The target was a bacterial TfoX N-terminal domain-containing protein.

Target sequence: MSTRPETIEFLMDQLGRAPIFRTKAMFGEYALYRDEKVIAFICDDELLIKPTPEGRAWLEGFGPVEESEAYPGSKMYYLIGGDRWEDRDWLEELTRVTADALPAPKPKKPRAPKR

Starting nanobody, numbered sequentially along the chain: QVQLVETGGGLVQPGGSLRLSCTASGFRFGGRSMNWVRQAPGKGLEWLSLITASSGTTSYADSVKGRFTISRDNAKNTLYLQMNSLQPDDTAVYFCARSVSSDNIGSLSNLAHWGQGTQVTVSS

Co-folded model of the target and the binder:
Amino acid sequence: MSTRPETIEFLMDQLGRAPIFRTKAMFGEYALYRDEKVIAFICDDELLIKPTPEGRAWLEGFGPVEESEAYPGSKMYYLIGGDRWEDRDWLEELTRVTADALPAPKPKKPRAPKR
Amino acid sequence: QVQLVETGGGLVQPGGSLRLSCTASGFRFGGRSMNWVRQAPGKGLEWLSLITASSGTTSYADSVKGRFTISRDNAKNTLYLQMNSLQPDDTAVYFCARSVSSDNIGSLSNLAHWGQGTQVTVSS
Repeated sequence: MSTRPETIEFLMDQLGRAPIFRTKAMFGEYALYRDEKVIAFICDDELLIKPTPEGRAWLEGFGPVEESEAYPGSKMYYLIGGDRWEDRDWLEELTRVTADALPAPKPKKPRAPKR
Repeated sequence: QVQLVETGGGLVQPGGSLRLSCTASGFRFGGRSMNWVRQAPGKGLEWLSLITASSGTTSYADSVKGRFTISRDNAKNTLYLQMNSLQPDDTAVYFCARSVSSDNIGSLSNLAHWGQGTQVTVSS
């Protein structure tokens, strides 16, 4: 379906905002950036963390890692349950581990985005 | 609120067919692998089948391979199980369940969020 604006407002209040975190709207869904790297998508009010070996190993310390496609045909992303969204320190660490495991962002182009 | 609701069970004679449906709500159905499981009277749970998210790859337990067909319609948030050549030992409550991960196909421990079940009775 789509992601409610209230969901994004809540997540950004938990994580903080620029310059560390920002979101980009995409037809009712969102990409989440940390340090200008895309580290997650928010689709239908679900937080889906980009898969990395380091992120998975970290998450496995807290129980089974739930997986979901972020969009049709995508690889499996890690689904983060809503009970975790209220734990600011936990969310911040997950996003840091994930961002640290991803390559440095490419310079922005005036007309290029991605993904 | 994750909900899975099975329908389509009933009484059928040996050799007959039934089609079960499982309607999902409260999560992104098209992004998750889905399963059918059954529990015969007085028995434990038996995993039957899995279908993956958008790719639709299927897997089956040997006990039902060739007789049962799992399918999904992601636009309708619905999972199906077509059951053919039913025999009395197929009598059970049938459940749909959502996979935790893409690993451990056929493991009951990899299943989360279950429906309430629908009764299938195969009897003369």

All structures and effects on binding were computed predictions, not measurements.

The first round changed nanobody Ser33 to Tyr in CDR1 and Ser55 to Lys in CDR2, and the predicted effect on binding was strongly stabilizing. Neither serine had made a steady contact. Tyr33 now rested against target Met76, while Lys55 grazed target Glu69. An aromatic ring suits methionine's nonpolar side chain, and a positive charge suits an acidic surface, so either could have contributed. This variant became the parent sequence.

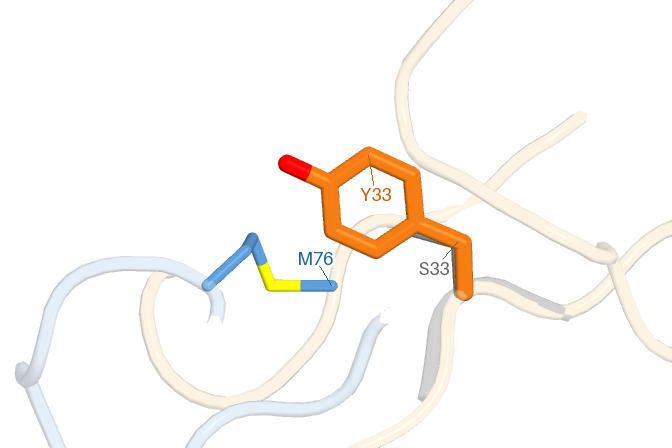
Ser33 to Tyr beside target Met76, with the old side chain gray, the new one orange and the target residue blue. The close-ups each come from a single predicted structure, whose polar contacts are dashed; the text goes by what most predictions agree on, which may be fewer bonds.

Round 2 evaluated Arg28 to Thr and Gly31 to Gln in CDR1, giving a far looser predicted binder than the parent sequence. Arg28 had formed a salt bridge with target Glu46 and hydrogen bonds to target Ser68, Glu69 and Ala70. The Gly31 backbone had also bonded to Ser68 and Glu69, where a side chain might be awkward. The variant could not be placed reliably, so its contacts were unknown.

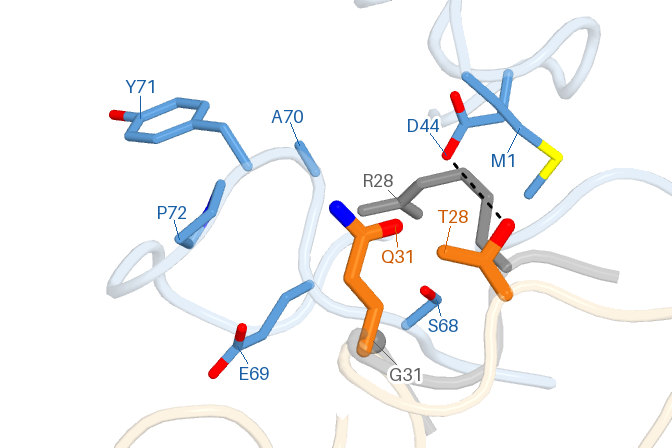
Arg28 to Thr and Gly31 to Gln near target Asp44, Ser68, Glu69 and Ala70.

Round 3, Arg28 to Lys with Val100 to Lys in CDR3, lost heavily in predicted binding. Lys28 paired with target Asp44 but lacked arginine's wider network, showing that equal charge need not give equal contacts. Lys100 kept the backbone hydrogen bond to target Glu67 but gave up valine's packing against target Glu66.

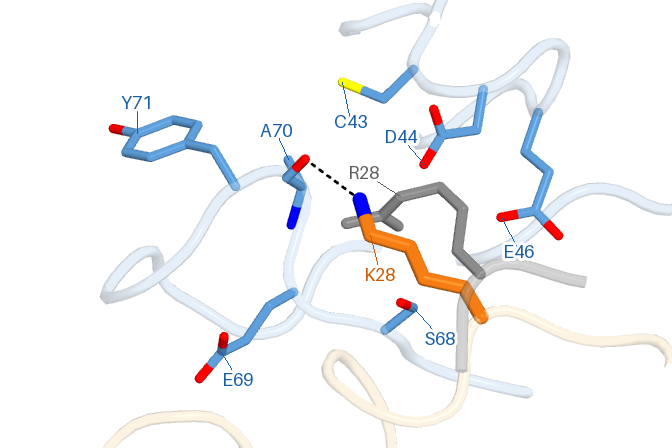
Arg28 to Lys near target Asp44, Glu46 and Ser68.

With Gly31 to Asn and Ser102 to Asn in round 4, the modelled interaction was strongly disfavoured. Ser102, in CDR3, had hydrogen-bonded to target Glu67 through both backbone and hydroxyl. Larger amides may have crowded these close approaches, although no dependable complex emerged to show it.

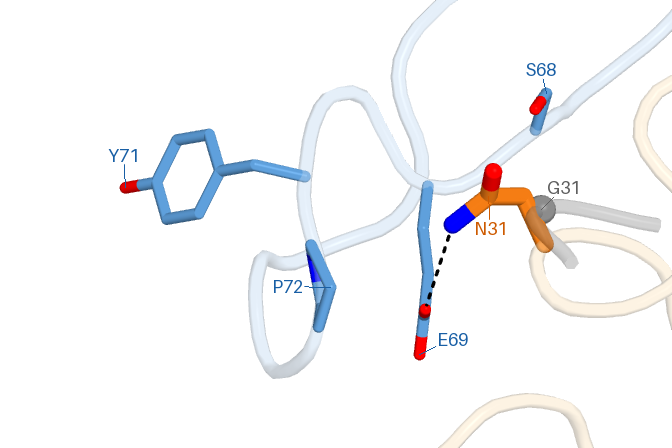
Gly31 to Asn near target Ser68, Glu69, Tyr71 and Pro72.

After Ser54 to Phe in CDR2 and Asp103 to Ser in CDR3, the round 5 variant was expected to bind much worse. Phe54 lay against target Glu69, Tyr71 and Pro72, but serine's hydrogen bonds to target Glu69 and Gly73 were gone. So were the salt bridges from Asp103 to target Arg56 and from Arg28 to target Glu46. The added packing apparently could not repay these polar losses.

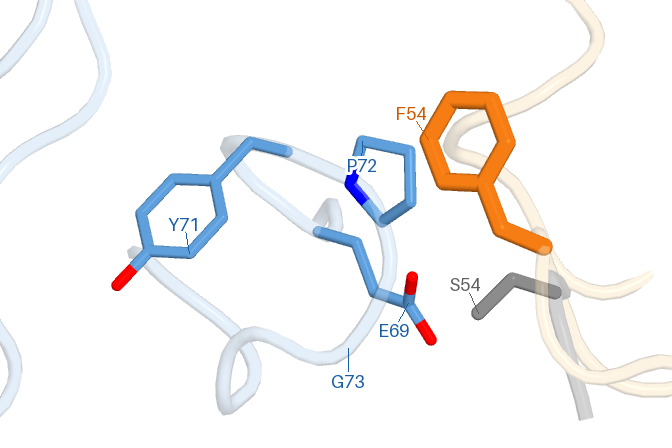
Ser54 to Phe beside target Glu69, Tyr71, Pro72 and Gly73.

Round 6 changed Arg28 to Ser and Arg32 to Lys in CDR1, and the computed effect on binding was stabilizing. Ser28 surrendered arginine's long reach but hydrogen-bonded to target Asp44 and, through its backbone, to target Glu46. Whereas Arg32 had paired with target Glu66, Lys32 took over the salt bridge to Glu46 and hydrogen-bonded to target Ser68. The changes may thus have been complementary, with one supplying the charge partner that the other removed. Both were carried into the new parent sequence.

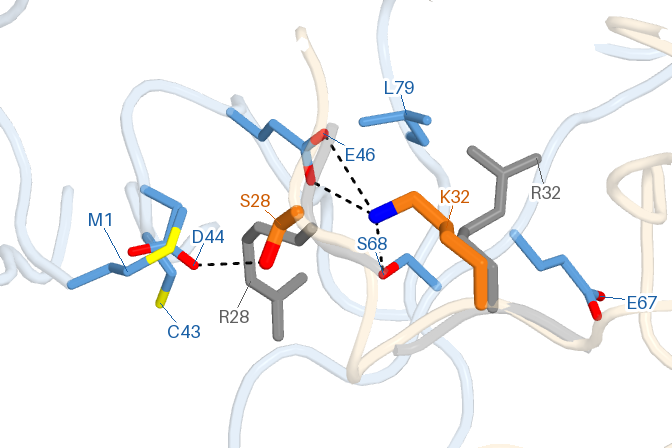
Arg28 to Ser and Arg32 to Lys near target Asp44, Glu46 and Ser68.

Round 7 tested Lys32 to Arg with Val100 to Lys, producing a much looser predicted binder than this parent sequence. Arg32 retained the salt bridge to target Glu46 but not the hydrogen bond to target Ser68, and Ser28 lost its backbone bond to Glu46. Lys100 preserved valine's contacts. This suggested a disturbed CDR1, without excluding a cost at position 100.

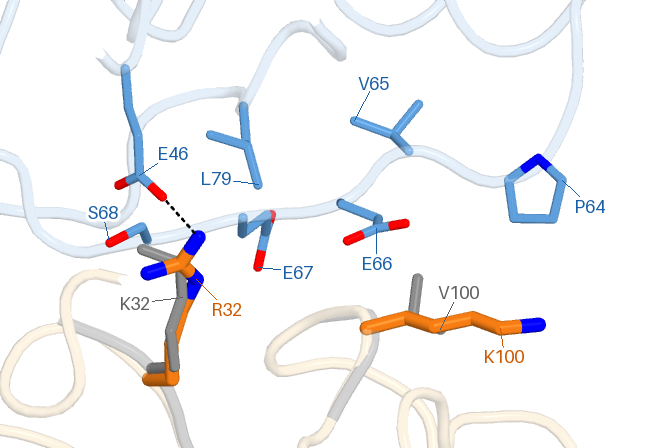
Lys32 to Arg and Val100 to Lys near target Glu46, Glu66, Glu67 and Ser68.

Lys32 to Ser with Asp103 to Glu, in round 8, was a predicted loser by a wide margin. No trustworthy binding geometry was obtained. Serine is too short to replace lysine's reach to target Glu46 and has no charge, while the longer glutamate might have shifted the pairing with target Arg56.

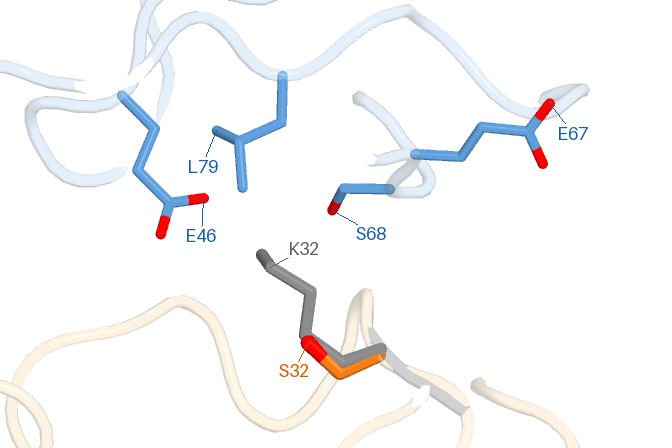
Lys32 to Ser, overlaid on the parent's pose, near target Glu46 and Ser68.

Under the round 9 changes, Gly31 to His and Tyr33 to Leu, binding was predicted to be disfavoured. His31 kept glycine's backbone bonds and added contact with target Glu69, and Leu33 still met target Met76. These local contacts did not explain the decline, though the salt bridge from Asp103 to target Arg56 disappeared elsewhere.

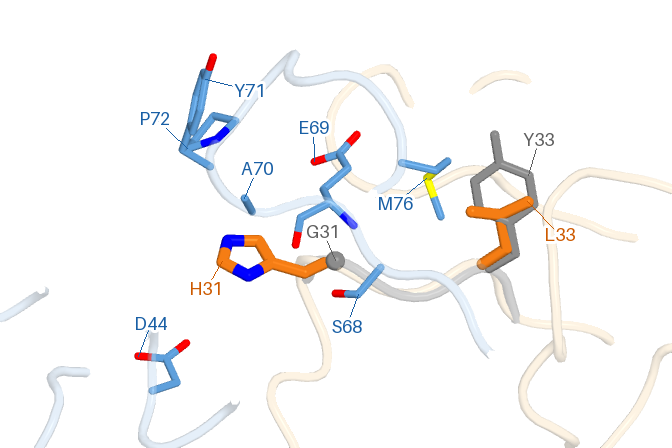
Gly31 to His and Tyr33 to Leu near target Ser68, Glu69 and Met76.

With Lys55 to Asp and Val100 to Arg in place, the round 10 variant was expected to bind worse. Arg100 held the backbone bond to target Glu67 and stretched along target Pro64, Val65 and Glu66. Asp55 lost lysine's slight contact with target Glu69. Reversing a charge near this acidic loop plausibly outweighed any benefit from broader packing.

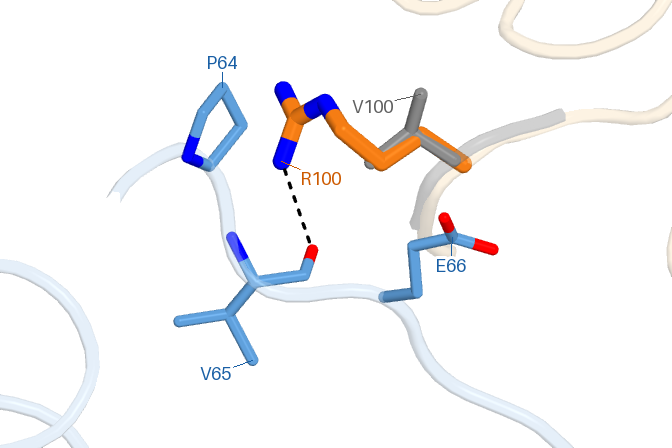
Val100 to Arg beside target Pro64, Val65 and Glu66.

Round 11 combined Gly30 to Ser in CDR1 with Ser54 to Arg, and the prediction was destabilizing for binding. Position 30 only brushed target Glu69 before and after. Arg54 gained a salt bridge to Glu69 but lacked serine's bond to the target Gly73 backbone. Ser28 gained packing against target Glu46, while Asp103 parted from target Arg56. The new charge pair apparently did not cover the losses.

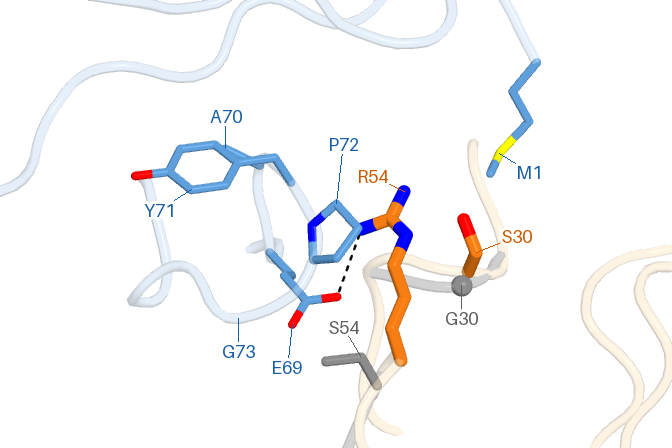
Ser54 to Arg and Gly30 to Ser near target Glu69, Pro72 and Gly73.

Round 12 evaluated Lys32 to Arg and Lys55 to Ser, and the result was modelled as a far looser binder. Arg32 made the same kinds of contact as lysine with target Glu46 and Ser68, and Ser55 lost only a glancing touch on target Glu69. Reduced positive charge may have mattered, but the contacts did not account for so large a drop.

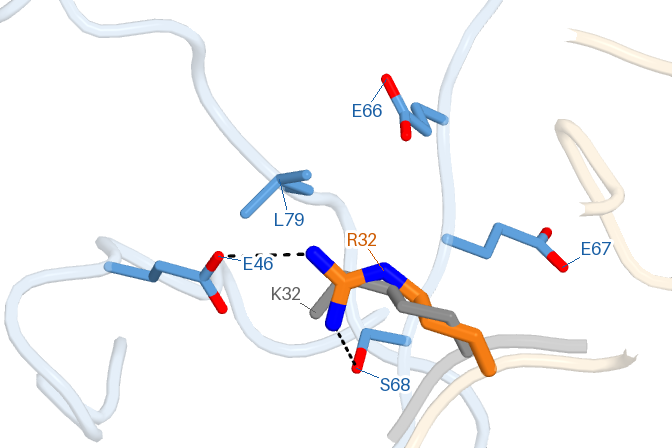
Lys32 to Arg near target Glu46, Glu66 and Ser68.

In round 13, Val100 to His with Ser102 to His lost badly in computed binding. Both original residues had held target Glu67 through their backbones. Bulky rings could have prevented that close approach, but the variant's position on the target was too uncertain to tell.

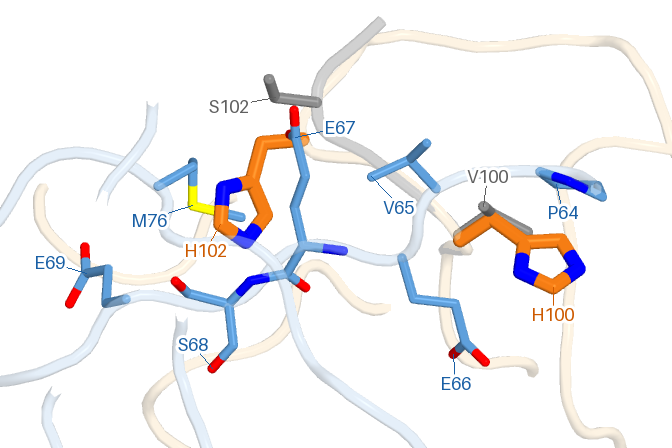
Val100 to His and Ser102 to His, overlaid on the parent's pose, near target Glu66, Glu67 and Met76.

With Ala53 to Asn and Ser54 to Tyr in CDR2, round 14 left the predicted interaction strongly disfavoured. Asn53 leaned on target Glu69 as alanine had, and Ser28 gained packing against target Glu46. Tyr54, however, found no steady partner, abandoning serine's contacts with target Glu69, Pro72 and Gly73. A hydroxyl at the end of a ring seemed a poor substitute for one near the backbone.

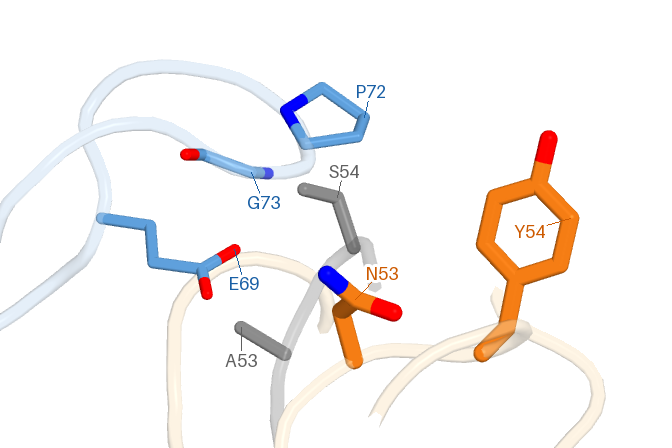
Ala53 to Asn and Ser54 to Tyr near target Glu69, Pro72 and Gly73, with the parent overlaid on the new pose.

Carrying Lys32 to Tyr and Ser54 to Glu, the round 15 variant was expected to bind much worse. It had no reliable modelled arrangement. On chemical grounds, tyrosine could not supply the salt bridge to target Glu46, and glutamate risked repulsion from target Glu69.

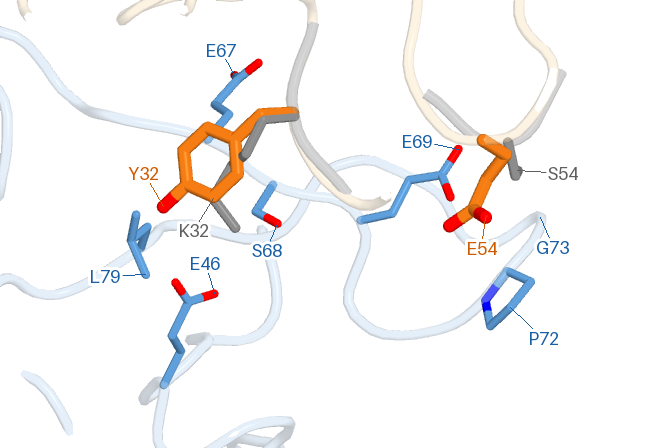
Lys32 to Tyr and Ser54 to Glu, overlaid on the parent's pose, near target Glu46, Ser68 and Glu69.

Round 16 changed Arg98 to Lys and Ser102 to Gly in CDR3, with a strongly destabilizing predicted effect on binding. Lys98 maintained the salt bridge to target Glu66. Gly102 kept the backbone bond to target Glu67 but had no hydroxyl to offer it. That loss, greater loop flexibility or lysine's different geometry could each have contributed.

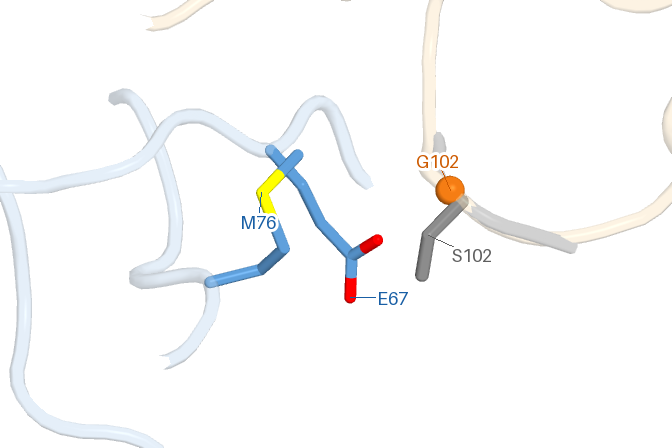
Ser102 to Gly near target Glu67 and Met76.

Round 17 tested Phe27 to Tyr in CDR1 with Ser102 to Glu, yielding a far looser predicted binder whose placement was unresolved. Phe27 had only skimmed target Glu46. The likelier difficulty was Glu102, which replaced a hydrogen-bond donor to target Glu67 with a like charge, although the changes were not tested separately.

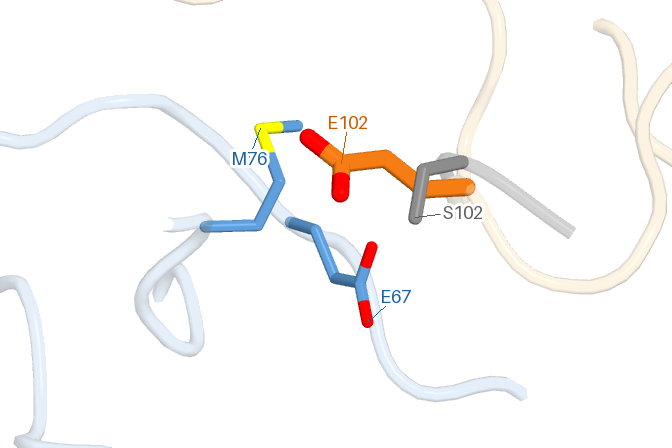
Ser102 to Glu, overlaid on the parent's pose, near target Glu67 and Met76.

Ser28 to His with Ser102 to Asn made round 18 a heavy loser in predicted binding. The serine hydroxyls had bonded to target Asp44 and Glu67, respectively. Both replacements can form hydrogen bonds, so size or geometry may have been the obstacle, but no credible complex was available to check this.

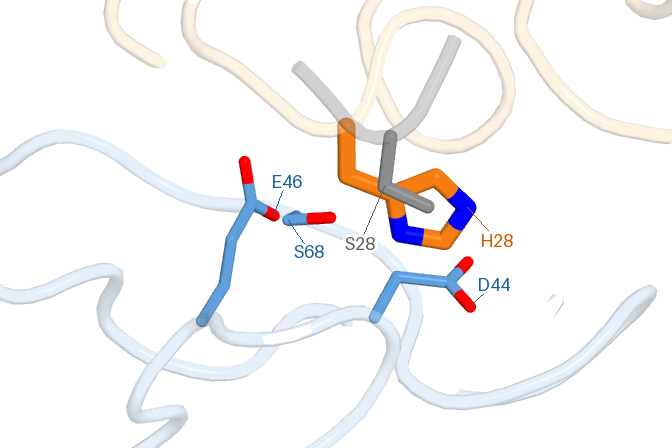
Ser28 to His near target Asp44, Glu46 and Ser68.

Under Gly31 to Glu and Ser102 to Phe in round 19, the computed interaction was strongly disfavoured. The binding mode remained uncertain. Glu31 would have brought negative charge toward target Glu69, while Phe102 offered target Glu67 a large nonpolar ring in place of a hydroxyl.

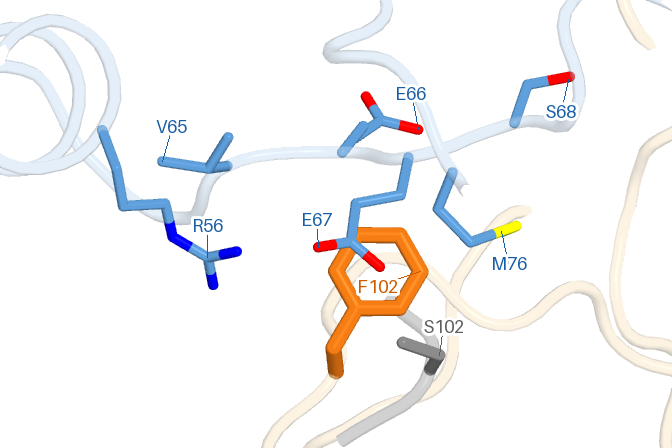
Ser102 to Phe, overlaid on the parent's pose, near target Arg56, Glu67 and Met76.

The round 6 variant ranked best overall, with predicted binding far better than the starting nanobody's. It carried Ser28, Lys32, Tyr33 and Lys55.

Final sequence: QVQLVETGGGLVQPGGSLRLSCTASGFSFGGKYMNWVRQAPGKGLEWLSLITASKGTTSYADSVKGRFTISRDNAKNTLYLQMNSLQPDDTAVYFCARSVSSDNIGSLSNLAHWGQGTQVTVSS

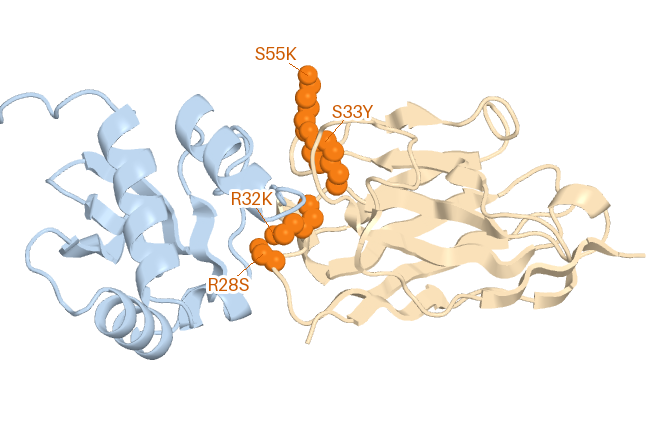
The final complex, with the target pale blue, the binder pale orange and side chains that differ from the start as orange spheres.

Taken together, the predictions favoured a binder that followed the target's acidic Glu66 to Glu69 loop closely, with backbone hydrogen bonds from Gly31, Ser54, Val100 and Ser102. Small hydroxyl side chains suited binder positions 54 and 102, and also position 28 when Lys32 accompanied it. Charges were best matched locally: Lys32 with target Glu46, Arg98 with target Glu66, and Asp103 with target Arg56. The preferred design also placed aromatic Tyr33 against target Met76 and positive Lys55 near target Glu69.

The predictions argued against replacing Ser54 or Ser102, enlarging Gly31 or Val100, and adding acidic side chains beside the target's glutamates. Extra positive charge was no general remedy, since variants with Arg54, Lys100 or Arg100 all ranked below their parent sequence. Because every round changed a pair of residues, these preferences for individual positions remained inferences.